Student: The target is the carrier domain-containing protein from Anaerobiospirillum thomasii.

Target sequence: MEIKNFISFLEDFLRSFCDDESIKLDENTTLSELPEWSSMALVSSLTTIQSNFNVVADLDKVYSAITVGDLYKAFQ

Starting nanobody: EVQLLESGGGLVQPGGSLRLSCAASGRLSGFFALAWFRQAPGKERELVSEILINGIINYADSVKGRFTISRDNSKNTLYLQMNSLKPEDTAVYYCNALNLTALSPDYYWGQGTLVTVSS

Modelled complex:
Amino acid sequence: MEIKNFISFLEDFLRSFCDDESIKLDENTTLSELPEWSSMALVSSLTTIQSNFNVVADLDKVYSAITVGDLYKAFQ
Amino acid sequence: EVQLLESGGGLVQPGGSLRLSCAASGRLSGFFALAWFRQAPGKERELVSEILINGIINYADSVKGRFTISRDNSKNTLYLQMNSLKPEDTAVYYCNALNLTALSPDYYWGQGTLVTVSS
């Protein structure tokens, strides 16, 4: 999974999940800056990513992620 | 397994304040999210506020600026400070802890504490 495809997928998911087409992400975006980054949004998005890209997340890295790039690394 | 017990609910006038506490039987520091939910009569349970393990804090729009979530890991206790209370805040308030296993959520719930805001 390439990082640009991960970011694009997560961006589209959050725009739909939050009903906010203005959401823009890059690998340096801090997760706390996202207006509706809830546990529900995170779990739903990561579950969908695992299914869509046929990958498995490293939960320790998910738990410690601060940025979008950090979150991407959880799927390596 | 963790057991959660809420306290601090009661009857308060509009504009008043309450502080809810949630005592945990074990450590709170390993959960992916700690949260307060509420359920008003005839309504669905809704998220009030949460703290994620990475430090992110979220509030429902209806409580932003009035409620503050916090925790004390040394006492294994989660708090909700509720200020400028309104009749619309009347509900049973539930403490919640979320654990993830392979992104499968395990939710642990308290039994709830009633908050009534009435003149």

All structures and outcomes here are predicted by a model, not measured in an experiment.

How does F32Y fare, numbering each chain sequentially?

Tutor: It ranks higher and becomes the template, the design on which further mutations are made. In CDR1, Phe32 rests against the target's Ser39, Leu42 and Tyr63. Tyrosine keeps the aromatic ring and the contacts with Leu42 and Tyr63, while binder Leu52 now meets target Ser38 and binder Leu98 meets target Val43. The added hydroxyl shows no hydrogen bond to the target, so the gain may come from a better overall fit.

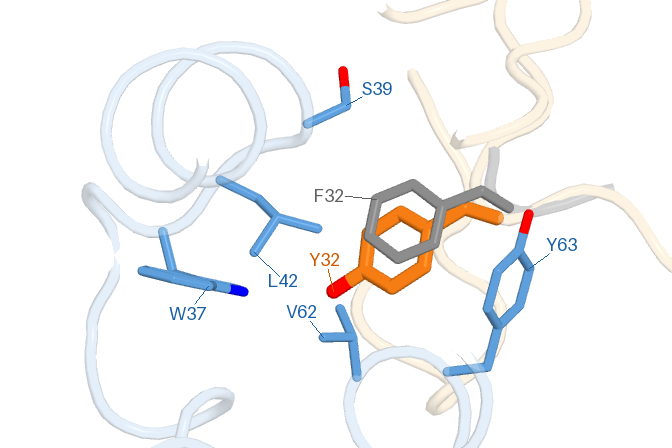
F32Y beside target Ser39, Leu42 and Tyr63, with the old side chain gray, the new one orange and target residues blue. In every panel, a dashed line is a polar contact in that particular model; the text goes by what most predictions agree on, which may be fewer bonds.

Student: What does N58G do in CDR2?

Tutor: It is predicted to be neutral, so the template keeps Asn58. Glycine gives up the asparagine's hydrogen bond to the backbone of target Trp37 and makes no lasting contact, which suggests that this bond contributes little.

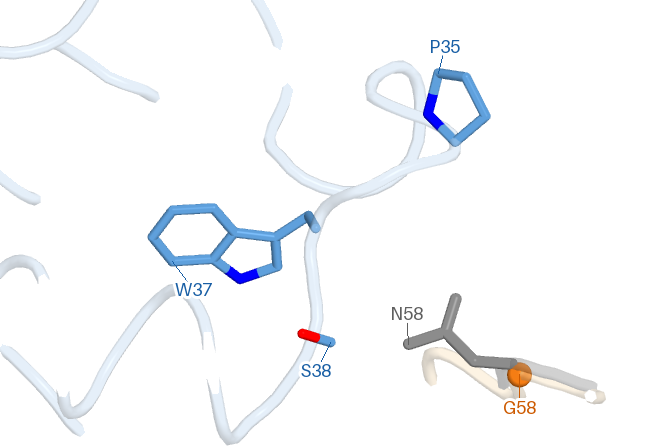
N58G near target Pro35, Trp37 and Ser38.

Student: And Y32D?

Tutor: That mutant ranks far lower, and the nanobody can no longer be placed reliably on the target. Aspartate is short and charged, probably a poor substitute for a ring lying against the largely nonpolar surface of target Leu42 and Tyr63.

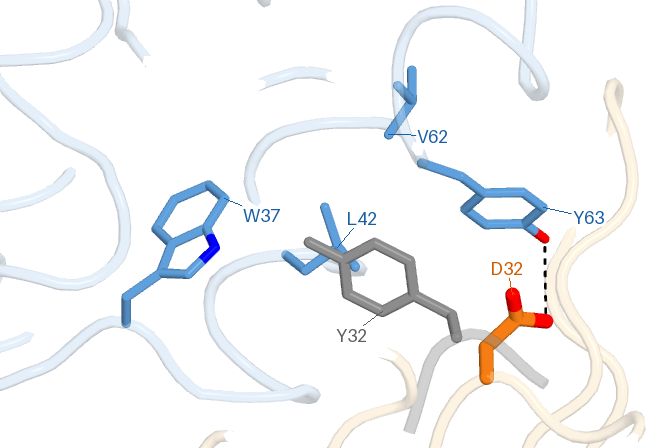
Y32D with target Trp37, Leu42, Val62 and Tyr63.

Student: What happens with I53V in CDR2?

Tutor: The rank is about the same, and Ile53 stays. Isoleucine leans on target Tyr63, whereas valine, one carbon smaller, only grazes it. That extra reach seems to matter little.

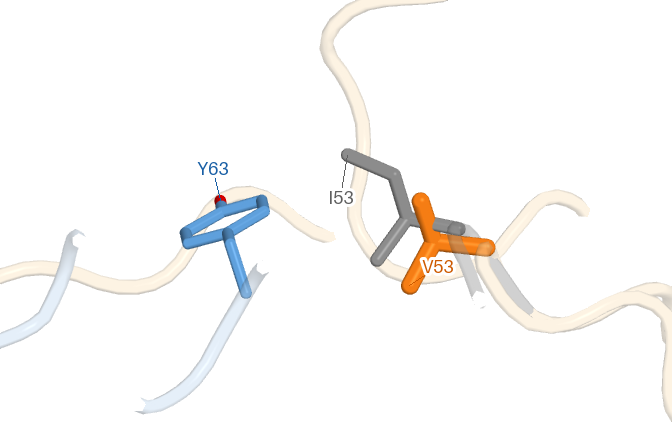
I53V next to target Tyr63.

Student: How about L98H in CDR3?

Tutor: Predicted binding is much weaker. Leu98 makes a hydrophobic contact with target Val43, and with histidine no trustworthy bound arrangement emerges. A rigid, polar ring may be ill suited to the space beside that valine.

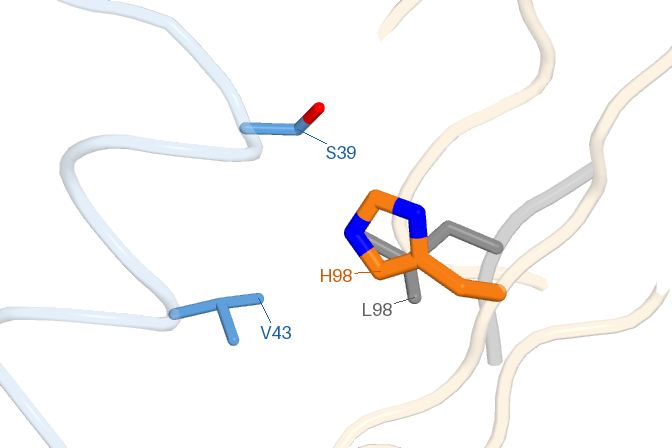
L98H near target Ser39 and Val43.

Student: What does Y32H give?

Tutor: It is predicted to be strongly deleterious, leaving the binding geometry uncertain. Histidine is aromatic, but smaller and more polar than tyrosine, so it probably covers target Leu42 and Tyr63 poorly.

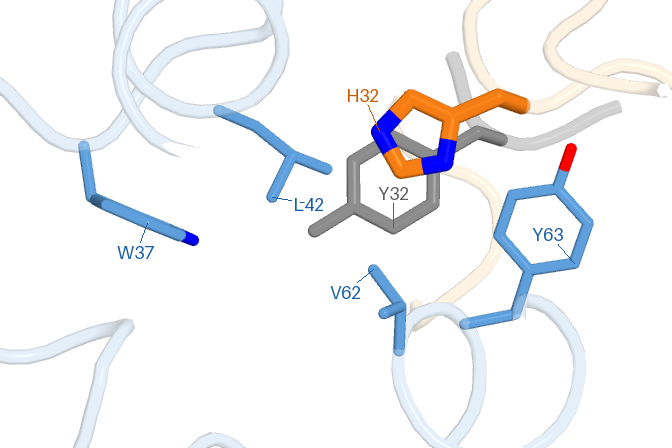
Y32H with target Trp37, Leu42, Val62 and Tyr63.

Student: And tryptophan, in Y32W?

Tutor: This also ranks far below the template, again without a dependable placement. Tryptophan offers plenty of nonpolar surface, but its fused rings may be too bulky beside target Leu42 and Tyr63. Being aromatic is apparently not enough, and Tyr32 remains.

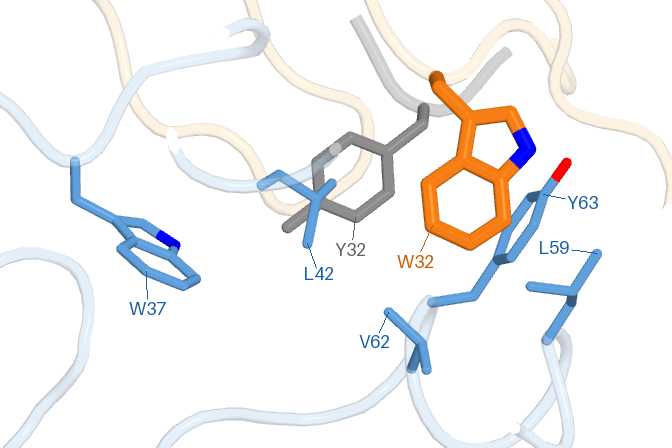
Y32W among target Trp37, Leu42, Leu59, Val62 and Tyr63.

Student: What about I56Q in CDR2?

Tutor: Predicted binding is much stronger, and this mutant becomes the template. Ile56 sits against target Ser32 and Trp37. Glutamine preserves those contacts and adds hydrogen bonds to the backbone of Leu34 and Trp37, in a target loop. Loops often leave backbone groups free to pair, and an amide can both donate and accept hydrogen bonds, which isoleucine's side chain cannot. That likely explains the gain.

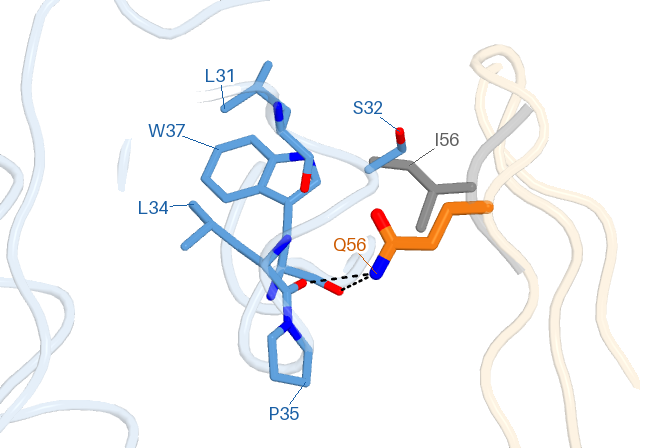
I56Q alongside target Ser32, Leu34, Pro35 and Trp37.

Student: How does Y107F compare?

Tutor: It ranks lower and is dropped. Tyr107, in CDR3, only brushes target Val43, and phenylalanine holds no persistent contact. The hydroxyl seems useful, though so faint a contact does not explain why.

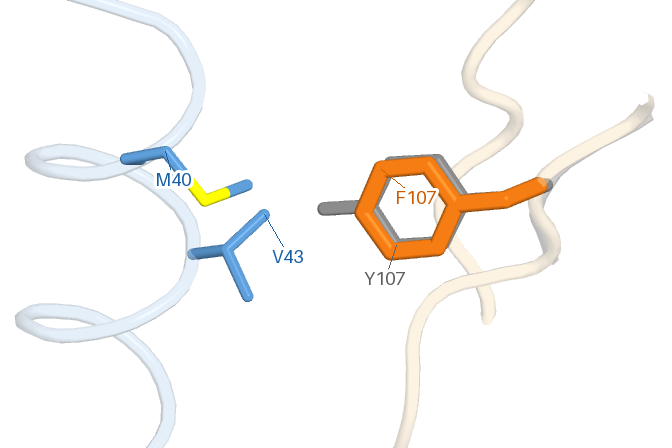
Y107F near target Met40 and Val43.

Student: What does I53V do now that Gln56 is present?

Tutor: Once more it is predicted to be neutral, and it is not carried forward. This time valine rests against target Tyr63 as isoleucine does, so either branched, nonpolar side chain appears adequate.

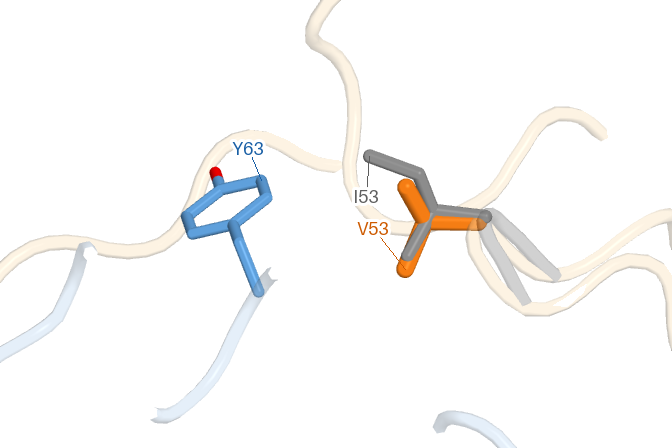
I53V in the Gln56 template, next to target Tyr63.

Student: And L34V, in the binder's CDR1?

Tutor: Predicted binding is essentially unchanged, so leucine stays. Neither side chain engages the target consistently, and the nanobody seems to tolerate the smaller one.

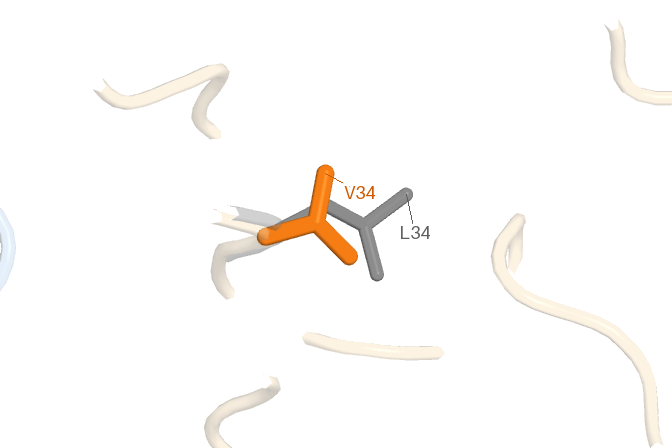
L34V in the binder, with no target residue close enough to draw.

Student: What is the result of I53Y?

Tutor: The mutant ranks far lower. Tyrosine keeps the contact with target Tyr63 and also reaches Leu42, but the hydrogen bond from binder Asn99 to Tyr63 disappears. The large ring may crowd a spot where isoleucine and valine both fit, disturbing how CDR3 meets the target.

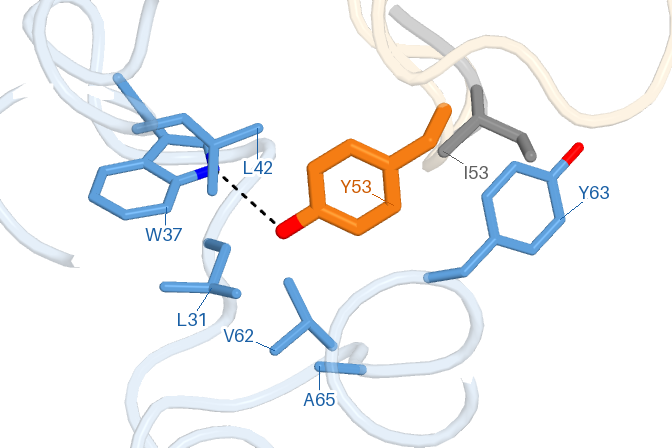
I53Y among target Trp37, Leu42, Val62 and Tyr63.

Student: How does Y32P do?

Tutor: It is predicted to be highly deleterious. Proline still touches target Tyr63 but no longer Leu42. Elsewhere, binder Gln56 loses its hydrogen bond to target Leu34 and its packing against Trp37, and binder Asn99 loses its bond to Tyr63. Removing the aromatic ring and constraining the CDR1 backbone may shift the other loops too.

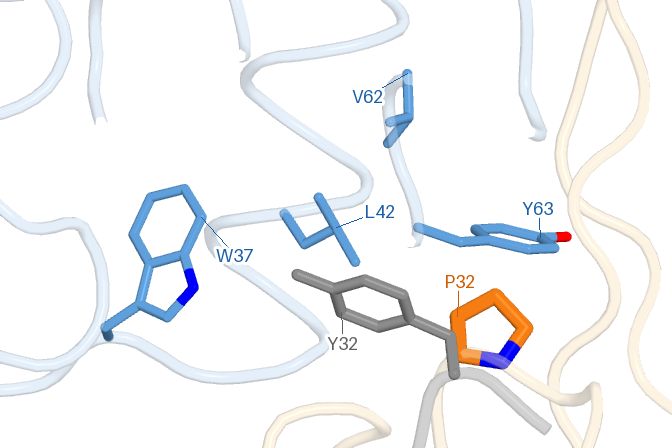
Y32P with target Trp37, Leu42, Val62 and Tyr63.

Student: What about S104G in CDR3?

Tutor: It ranks higher and joins Tyr32 and Gln56 in the template. Neither serine nor glycine has a stable contact with the target, so the contacts offer no explanation. Glycine allows backbone angles that other residues disfavor and might help the loop settle, but that is conjecture.

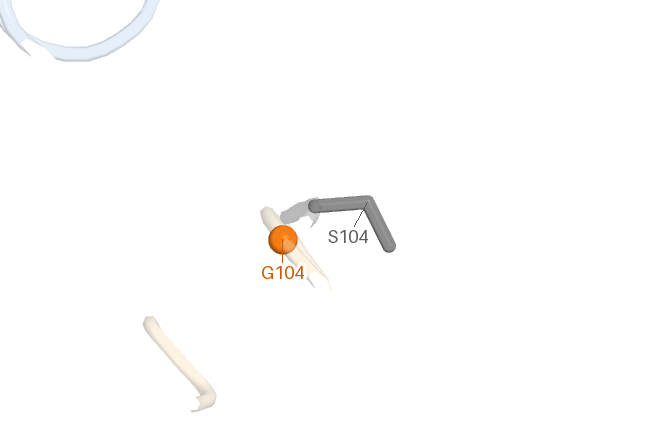
S104G in the binder, with no target residue close enough to draw.

Student: Where does N99R rank?

Tutor: About level with the template, which keeps Asn99. Arginine gives up the hydrogen bond to target Tyr63 and merely skims that residue, while its CDR3 neighbor Leu100 gains a contact with target Leu46. These changes may offset each other, or the bond may be worth little. Its loss alone probably does not account for I53Y or Y32P.

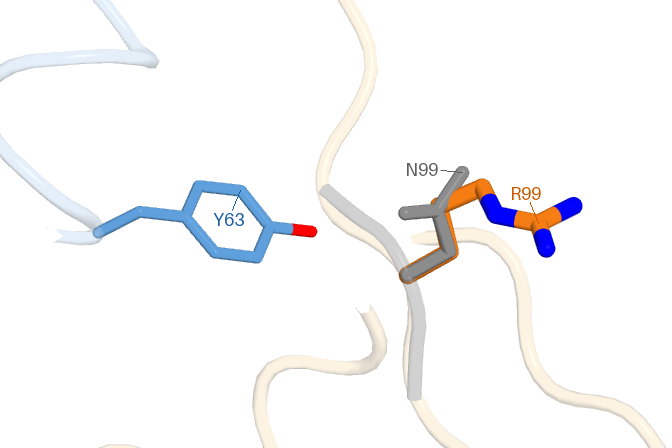
N99R next to target Tyr63.

Student: What happens with L52Y in CDR2?

Tutor: Predicted binding is weaker. Leu52 lies against target Ser38 and Ser39. Tyrosine keeps those contacts, reaches Trp37 and forms hydrogen bonds to the backbone of both serines. However, binder Gln56 loses its bonds to the backbone of target Leu34 and Trp37, and binder Asn54 leaves target Ser32. The larger side chain seems to gain its contacts at the expense of more valuable ones.

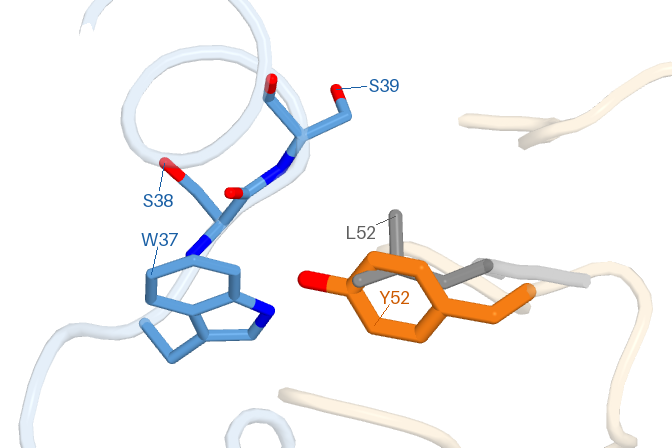
L52Y beside target Trp37, Ser38 and Ser39.

Student: And threonine, in L52T?

Tutor: That ranks far lower, so Leu52 is retained. Threonine hardly reaches target Ser39 and loses Ser38. Although binder Tyr32 picks up Ser39, Asn54 parts from target Ser32, Gln56 loses its bond to target Leu34, and Leu100 comes off target Leu42. With tyrosine apparently too large and threonine too short or polar, leucine may be what keeps the surrounding contacts aligned.

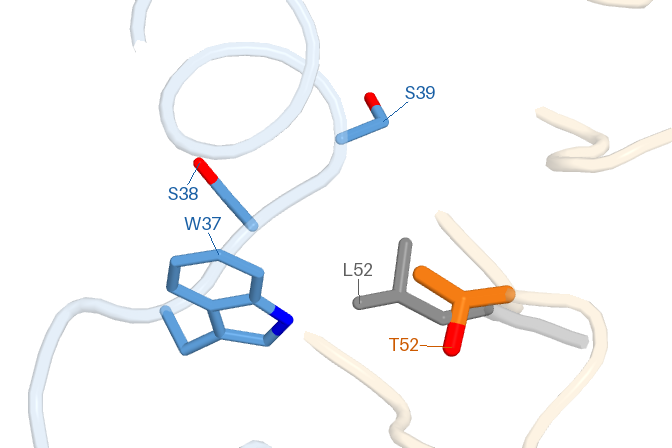
L52T beside target Trp37, Ser38 and Ser39.

Student: Which design is best overall?

Tutor: The one carrying F32Y, I56Q and S104G. It ranks far above the starting nanobody, and its interface is predicted with confidence.

Final sequence: EVQLLESGGGLVQPGGSLRLSCAASGRLSGFYALAWFRQAPGKERELVSEILINGQINYADSVKGRFTISRDNSKNTLYLQMNSLKPEDTAVYYCNALNLTALGPDYYWGQGTLVTVSS

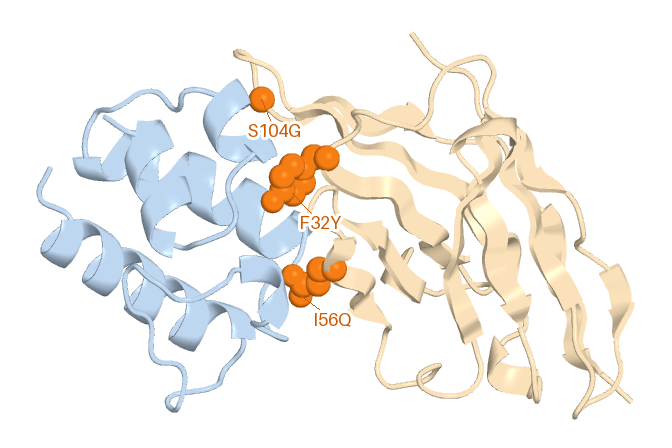
The whole final complex, with the target pale blue, the binder pale orange and the side chains that differ from the start as orange spheres.

Student: So what does this target want from a binder?

Tutor: The predictions favor closely fitted nonpolar side chains against its helices. Binder Tyr32 covers target Leu42 and Tyr63, with phenylalanine the next best of the residues tried, and isoleucine or valine at binder position 53 also meets Tyr63. From CDR3, Leu98 and Pro105 rest on target Val43, while Leu100 contacts target Leu42, Leu59 and Tyr63 and bonds to Tyr63 through its own backbone.

Along the target's loop, they favor polar partners for the backbone, above all Gln56 reaching target Leu34 and Trp37, with leucine nearby at binder position 52. Binder Glu50 bonds to target Ser39, though no mutant tests it, and the bonds from binder Asn58 and Asn99 each appear dispensable. Gly104 and Tyr107 are preferred in CDR3 despite little or no target contact.

The predictions argue against aspartate, histidine, tryptophan or proline at binder position 32, histidine at 98, tyrosine at 52 or 53, and threonine at 52. They also discourage adding contacts that displace the Gln56 hydrogen bonds.